Mutating a nanobody against a thylakoid-associated protein

The target is a thylakoid-associated protein from Nostocales, possibly a single domain of it: MTEQELLEAMKLTIIARDWQGYLSFRRQLIALDPKFQSKMRAFYEELSDADLIAYADYFGFDQKLPNHIKEYLKIKEKAKQEERERLAQERTSAWETTIQSSKPILRKPSKD

The starting nanobody, numbered sequentially along its chain, is: QVQLQESGGGLVQAGGSLRLSCAVSGISISNRNMYWYRQAPGKQRELVAIIKPDGEGFYADSAKGRFTISRDNTKNTVYLQMDNLKPEDTAVYYCNAYYDDLWYWGQGTQVTVSS

Backbone model:
């Protein structure tokens, strides 16, 4: 496949959420053009925001992603970390309630 | 052993229609994306269409509005309906599957569109 045909196939596999197919075509493209990684920014700019969000959710952070997609990933990670902290605090509070009712002197472990 | 067998190719006049079939054995297609490719004389293979397990199809720009990919999981078979055919659609058409890090190809079916 030519470089143009591979680029079209990569776009189609992202639209289809076909990540295995995408990776296979990307490997072929890099074999034809080893410098394609420097062109990833231009490739991302051809995709819709919905396709980029799905891509970023699957593959994670890439410095060449558009700024608003990188910000989406940061917000998502922050929300995930805040939820983990809330669950840990709820478990600590349940433990403290249990200790208060059975033995008031136990110290809770340091969080860090 | 994974085998794919294409059929339904032939000679057709421009503006005509063909329906290609791909019978698959050795794996179930029910949970897999399936693909149609084509290769014109002296050219590399190009991806024409993808079908997801749920039956949703995705098409290259050259095929949009003219081609329809479909599947019948009970027959383990994928189809390509090709309408309003043009001489530029002349190629060998292949179905394929990606399984266990390998691409499996059929032998292809010839489609020839006369002007």
């Amino acid at each position: 496949m030519t470089e143009q045909e591979l680029l079209e196939a990569m776009k189609l596999t992202i639209i289809a959420r076909d990540w295995q197919g995408y990776l296979s075509f990307r490997r072929q493209l890099i074999a034809l053009d080893p410098k394609f990684q420097s062109k990833m920014r231009a490739f991302y700019e051809e995709l819709s925001d919905a396709d980029l969000i799905a891509y970023a959710d699957y593959f994670g952070f890439d410095q060449k992603l558009p700024n608003h997609i990188k910000e989406y990933l940061k917000i998502k990670e922050k929300a995930k970390q805040e939820e983990r902290e809330r669950l840990a605090q709820e478990r600590t509070s349940a433990w403290e309630t249990t200790i208060q009712s059975s033995k008031p002197i136990l110290r809770k472990p340091s969080k860090d | 052993q994974v085998q794919l067998q294409e059929s339904g190719g032939g000679l057709v006049q421009a503006g005509g229609s063909l329906r290609l079939s791909c019978a698959v054995s050795g794996i179930s297609i029910s949970n897999r994306n399936m693909y149609w490719y084509r290769q014109a004389p002296g050219k590399q293979r190009e991806l024409v269409a993808i079908i997801k397990p749920d039956g949703e199809g995705f098409y290259a720009d050259s095929a949009k509005g003219r081609f329809t990919i479909s599947r019948d999981n009970t027959k383990n078979t994928v189809y390509l309906q090709m309408d309003n055919l043009k001489p530029e659609d002349t190629a060998v058409y292949y179905c394929n599957a990606y399984y266990d890090d390998l691409w499996y190809w059929g032998q292809g079916t010839q489609v020839t569109v006369s002007s």

All structures and outcomes here are computed predictions, with no experimental check.

Is Asn33Ala, in the binder's CDR1, predicted to be favourable or unfavourable for binding?

Result: Unfavourable. Asn33 hydrogen-bonds to Asp18 in a target loop, and the mutant cannot be placed on the target with confidence. Alanine has no polar side-chain group, so losing that bond is the likely cause. The starting design remains the parent.

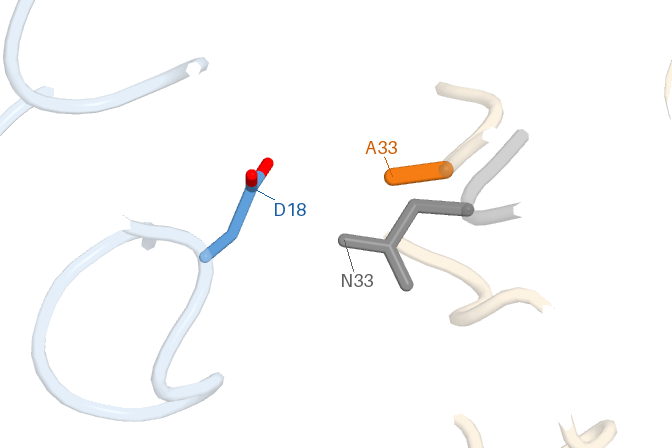
Asn33Ala beside target Asp18, with the old side chain gray, the new one orange and the target blue. Here and below, any dashes link polar atoms that lie close in one sampled model; some don't hold up in repeat predictions, and the text doesn't count them.

Does the CDR3 mutant Tyr99Ile retain, exceed or fall short of the parent's predicted binding?

Result: It exceeds it and becomes the parent. Neither side chain touches the target steadily, and binder Trp103 stops packing against target Gly21. The contacts do not explain the gain.

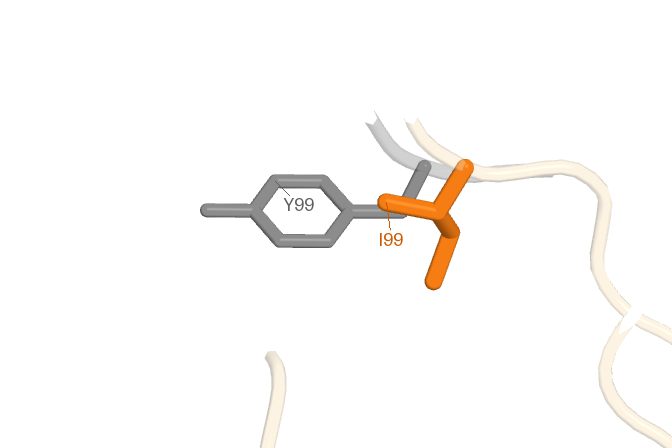
Tyr99Ile, with no target residue near enough to draw.

Is Met34Leu, in CDR1, expected to make a poorer binder than the parent?

Result: Yes, a poorer one, and it is dropped. Neither residue has a lasting target contact. Elsewhere, binder Trp103 regains target Gly21 but loses Phe25, and binder Glu46 loses target Glu5. Position 34 usually faces a nanobody's core, so the effect may be indirect.

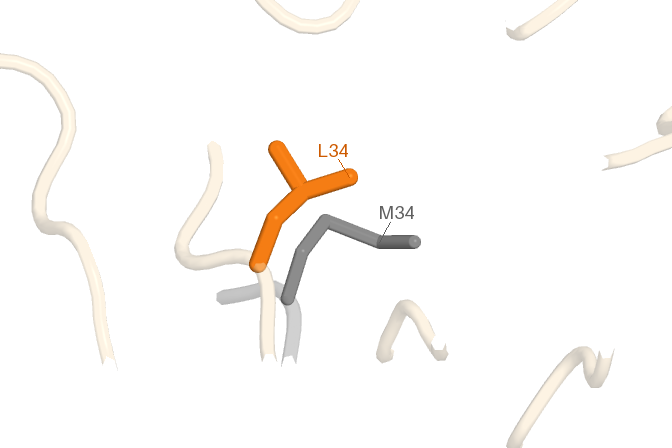
Met34Leu, with no target residue within drawing distance.

How does Ile50Pro, in CDR2, alter modelled recognition of the target?

Result: Recognition worsens greatly, and the parent stays. Ile50 rests against Leu12 and Thr13 on a target helix, whereas the mutant has no reliable pose. Proline probably gives up that nonpolar packing and may also distort the binder's strand.

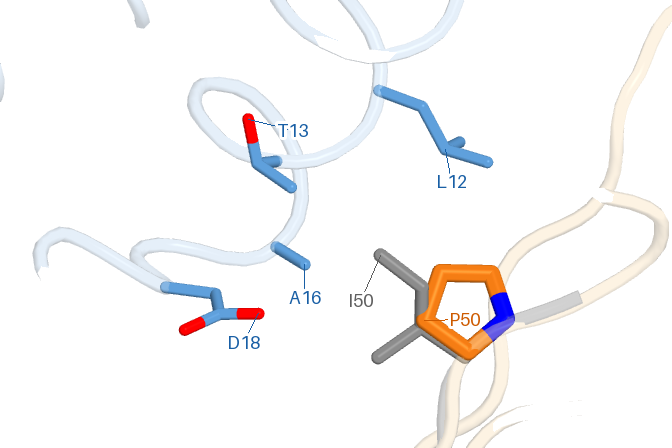
Ile50Pro overlaid on the parent's pose, near target Leu12, Thr13, Ala16 and Asp18.

Do Asn33Arg in CDR1 and Lys52Trp and Phe58Tyr in CDR2 together tend to improve or spoil predicted binding?

Result: They spoil it badly and are discarded, with no convincing complex emerging. In the parent, Asn33 bonds to target Asp18, Lys52 bonds to the backbone of target Ala16 and Arg17, and Phe58 covers target Leu12, Ile15 and Ala16. Three larger side chains may crowd this patch, but none can be blamed individually.

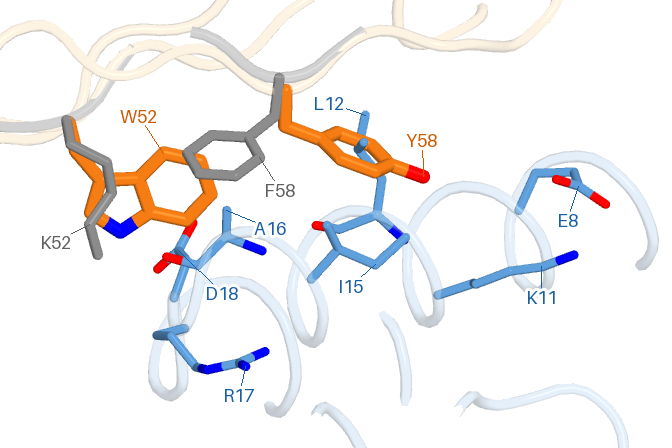
Phe58Tyr and Lys52Trp overlaid on the parent's pose, near target Leu12, Ile15, Ala16 and Arg17.

Does combining Asn33Arg, Tyr35Leu and Lys52Met, across CDR1 and CDR2, damage predicted binding?

Result: It does, severely, and the parent is kept. The mutant finds no dependable pose. Binder Asn33 and Tyr35 both hydrogen-bond to target Asp18, and Lys52 to the target backbone beside it. Leucine and methionine side chains cannot donate such bonds, which plausibly contributes.

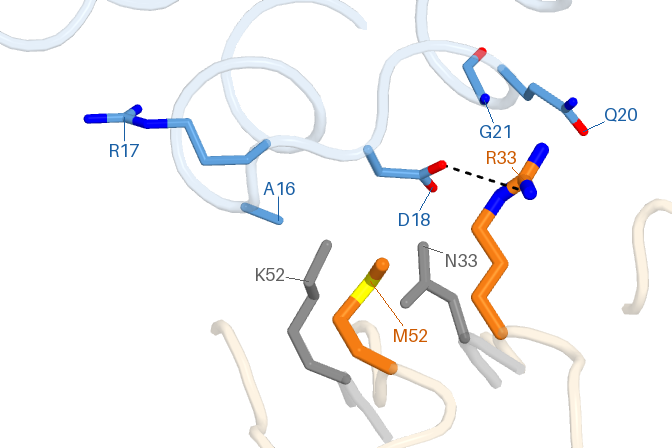
Asn33Arg and Lys52Met near target Ala16, Arg17 and Asp18.

Are Asn33His and Tyr35His in CDR1, with Tyr98Leu in CDR3, predicted to be favourable or unfavourable?

Result: Strongly unfavourable; no pose is trustworthy and none is kept. Both binder contacts to target Asp18 are replaced, along with Tyr98, which packs against target Gln20 and Ser24 and bonds to Arg27. Histidine can hydrogen-bond, but perhaps with unsuitable geometry here. The three effects cannot be separated.

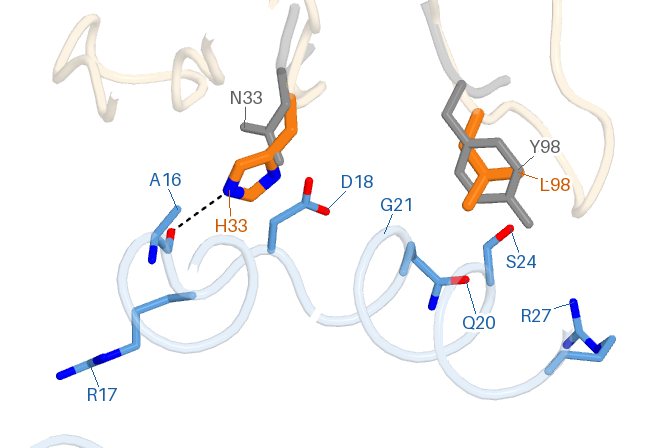
Tyr98Leu and Asn33His near target Asp18, Gln20, Ser24 and Arg27.

Does the CDR2 mutant Ile50Ser retain, exceed or fall short of the parent's predicted binding?

Result: It falls far short and is set aside. The model cannot settle on a pose once small, polar serine replaces the isoleucine lying on target Leu12 and Thr13. Taken with the proline mutant, this suggests that the spot needs a substantial hydrophobic side chain.

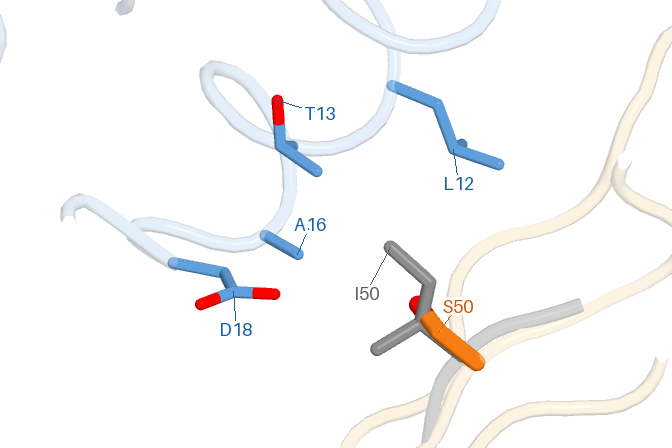
Ile50Ser overlaid on the parent's pose, near target Leu12, Thr13, Ala16 and Asp18.

Do Arg32Leu in CDR1 and Tyr59Leu in CDR2 make a poorer predicted binder than the parent?

Result: No, a better one, and both carry forward. Binder position 32 has no stable target contact either way, and position 59 only grazes target Leu12 before and after. The contacts reveal neither the reason nor which mutation matters.

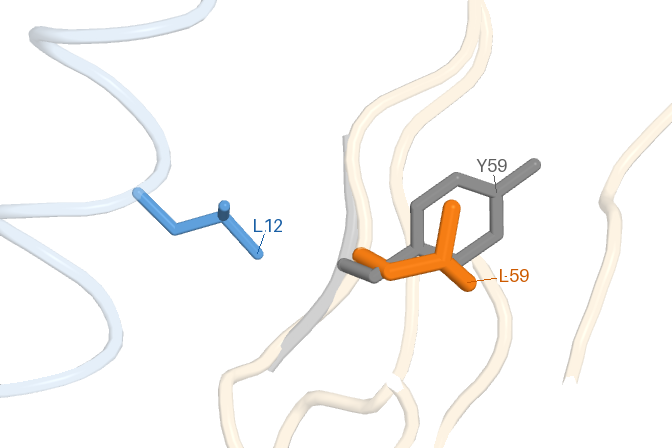
Tyr59Leu beside target Leu12.

How does Ser28Thr in CDR1, with Tyr98Leu and Asp100Asn in CDR3, alter modelled recognition?

Result: Recognition improves, and this mutant is the new parent. Leu98 keeps the packing on target Gln20 but gives up tyrosine's contacts with Ser24 and Arg27, so those appear dispensable. Binder Tyr35 gains packing against target Asp18. Binder positions 28 and 100 make no persistent contact, and no single mutation can be credited.

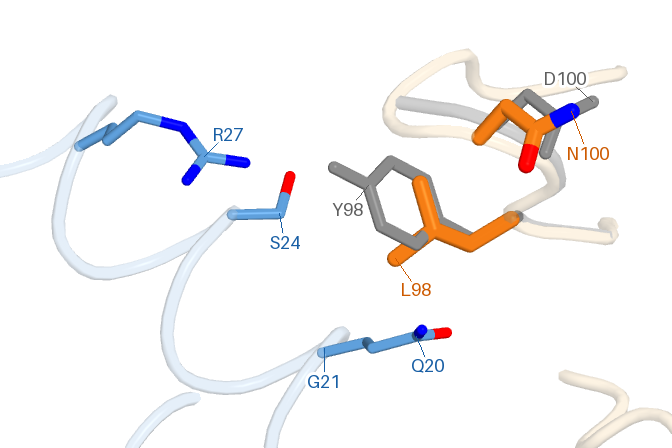
Tyr98Leu and Asp100Asn with target Gln20, Gly21, Ser24 and Arg27.

Does Leu98Val, in CDR3, tend to improve or spoil predicted binding?

Result: It spoils it greatly, so leucine stays. Leu98 lies against target Gln20, while the valine mutant has no credible pose. Valine is shorter and branches next to the backbone, so it may lack the reach that leucine and tyrosine share.

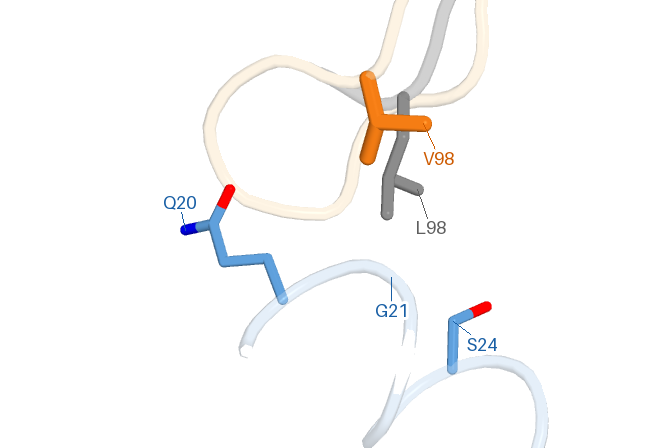
Leu98Val near target Gln20, Gly21 and Ser24.

Does pairing Lys52Leu with Phe58Trp, both in CDR2, damage predicted binding?

Result: It does, heavily, leaving the pose uncertain and the parent unchanged. Leucine cannot reproduce the hydrogen bond from Lys52 to the backbone of target Ala16. Tryptophan may be too large where Phe58 meets target Ile15 and Ala16. Either or both could be responsible.

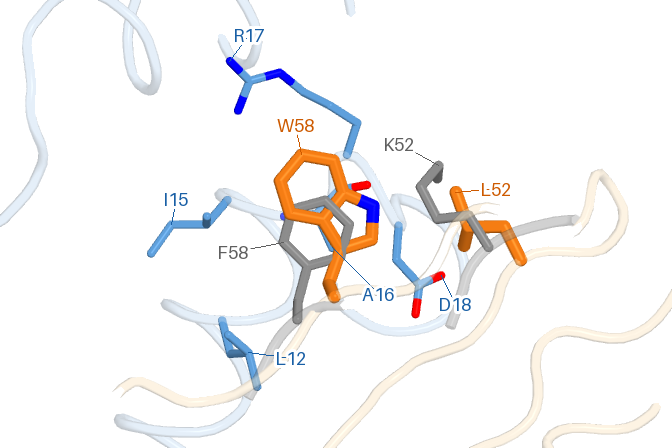
Phe58Trp and Lys52Leu near target Leu12, Ile15, Ala16 and Arg17.

Is the CDR2 pair Phe58Ile and Leu59Val predicted to be favourable or unfavourable for binding?

Result: Very unfavourable, and it is not kept. Ile58 still packs on target Ile15 and Ala16, and Val59 brushes Leu12 as leucine does. Binder Lys52 gains packing on target Ala16, while binder Tyr35 loses its packing on Asp18. These modest shifts hardly explain the drop, though a flat ring at 58 may fit the helix better.

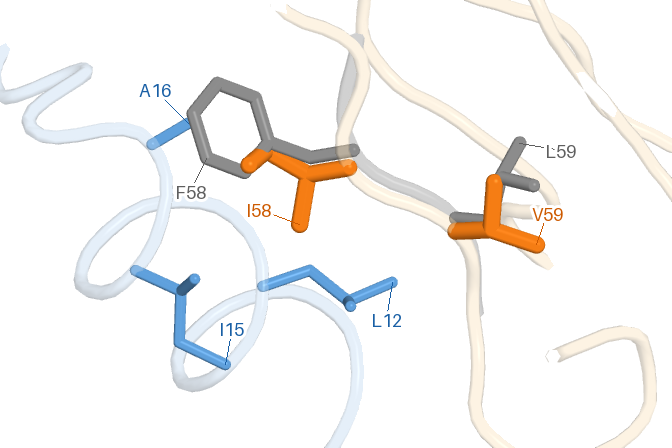
Phe58Ile and Leu59Val against target Leu12, Ile15 and Ala16.

Does the CDR3 mutant Leu98Glu retain, exceed or fall short of the parent's predicted binding?

Result: It falls far short and is dropped. Leucine's packing on target Gln20 gives way to glancing contact with Gln20 and Gly21. Binder Tyr37, Gln44 and Trp103 also lose packing on target Met1, Thr2 and Phe25, respectively. A charged group probably suits this spot poorly, unsettling the wider interface.

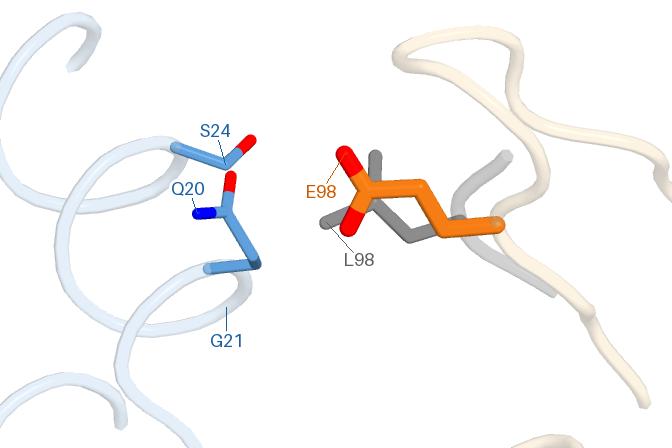
Leu98Glu near target Gln20, Gly21 and Ser24.

Is Asn33Arg alone, in CDR1, expected to make a poorer binder than the parent?

Result: Yes, a much poorer one, so asparagine stays. Arginine replaces the hydrogen bond to target Asp18 with packing and a salt bridge. However, binder Tyr35 stops packing on Asp18, and binder Glu46 on target Glu5. The long side chain seems to disturb the fit by more than its charge repays.

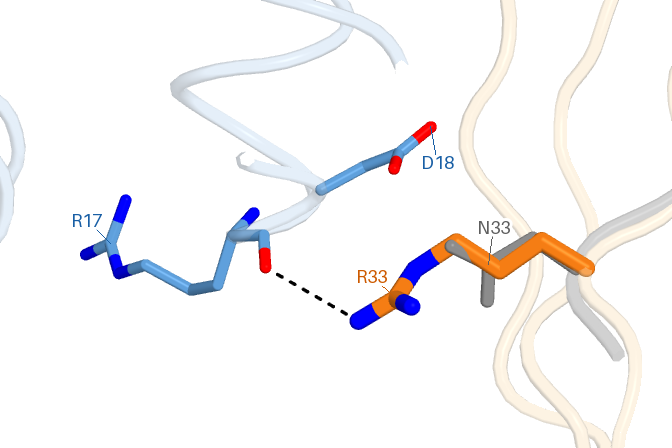
Asn33Arg beside target Arg17 and Asp18.

How does Asn33Gly, in CDR1, alter modelled recognition of the target?

Result: Recognition worsens sharply, and the parent stands. Glycine loses the bond to target Asp18, and binder Gln44 no longer packs on target Thr2. With alanine and arginine also faring worse, the position appears to need a compact hydrogen-bond donor.

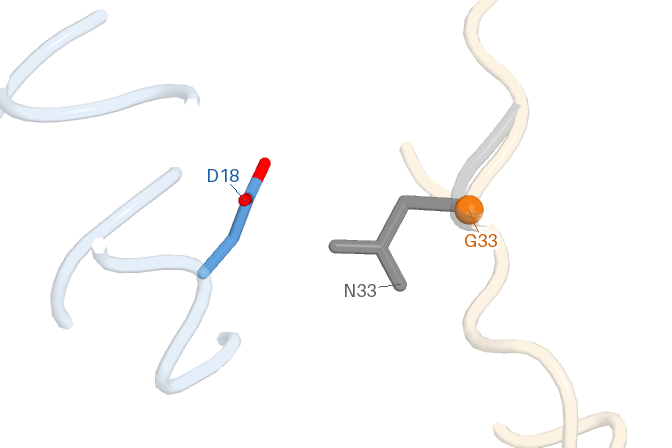
Asn33Gly beside target Asp18.

Do Leu98Tyr and Trp103Phe, both in CDR3, tend to improve or spoil predicted binding?

Result: They spoil it greatly and are discarded. Tyr98 keeps target Gln20 and restores the contacts with Ser24 and Arg27. Trp103 bonds to target Ser24 and packs on Ser24 and Phe25, but phenylalanine, smaller and without the ring NH, only skims Ser24 and Gln28. That loss is the likelier cause, although it is not tested alone.

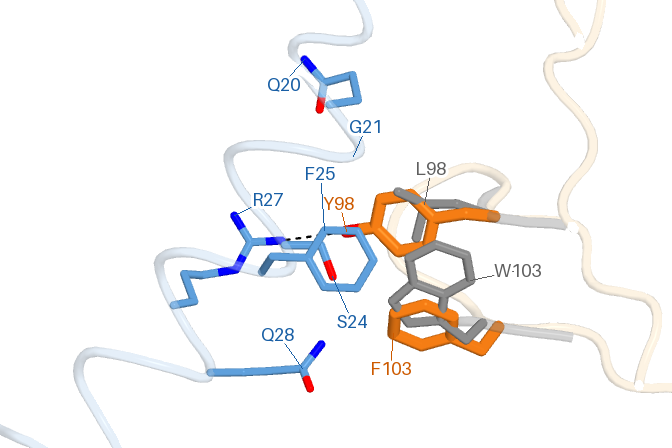
Leu98Tyr and Trp103Phe near target Gln20, Ser24, Phe25, Arg27 and Gln28.

Does Tyr35Asn, in CDR1, damage predicted binding?

Result: It does, severely, and tyrosine is retained. Tyr35 both hydrogen-bonds to target Asp18 and packs against it, and the mutant yields no secure pose. Asparagine is polar but probably too short to do both jobs.

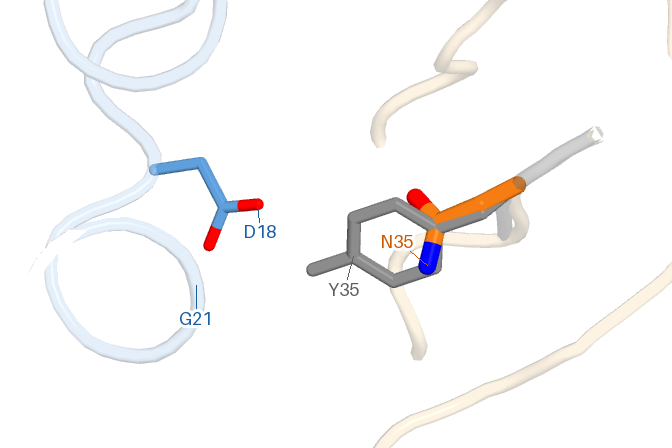
Tyr35Asn overlaid on the parent's pose, near target Asp18 and Gly21.

The best design carries Ser28Thr, Arg32Leu, Tyr59Leu, Tyr98Leu, Tyr99Ile and Asp100Asn. It is predicted to bind far better than the starting nanobody, with a confidently modelled interface: QVQLQESGGGLVQAGGSLRLSCAVSGITISNLNMYWYRQAPGKQRELVAIIKPDGEGFLADSAKGRFTISRDNTKNTVYLQMDNLKPEDTAVYYCNALINDLWYWGQGTQVTVSS

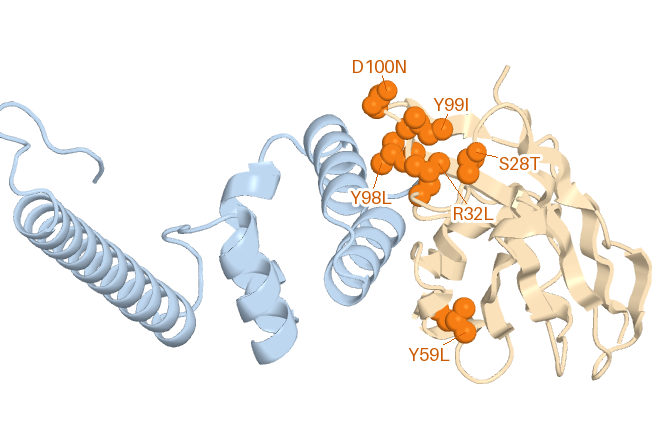
The final complex, with the target pale blue, the binder pale orange and the mutated side chains as orange spheres.

What does this target want from a binder? At the target's Asp18 loop, the predictions favour a compact donor, Asn33, beside an aromatic donor, Tyr35. Along the target helix from Ala9 to Ala16, they favour hydrophobic cover from binder Leu47, Ile50 and Phe58, with Lys52 bonding to the Ala16 backbone. Positions 52 and 58 are changed only in combinations, so their individual needs are less certain.

On the next target helix, the favoured binder has an uncharged side chain at 98 long enough to reach Gln20, and Trp103 against Ser24 and Phe25. The final model also pairs binder Asp101 with target Arg27 and places framework Tyr37 and Gln44 at the target's N-terminus, though none of these is mutated.

The predictions argue against glycine, alanine or arginine at binder position 33, leucine at 34, asparagine at 35, proline or serine at 50, and valine or glutamate at 98. Every improved mutant leaves the binder residues facing target Asp18 in place, and most of the retained mutations lie where the binder has little or no target contact.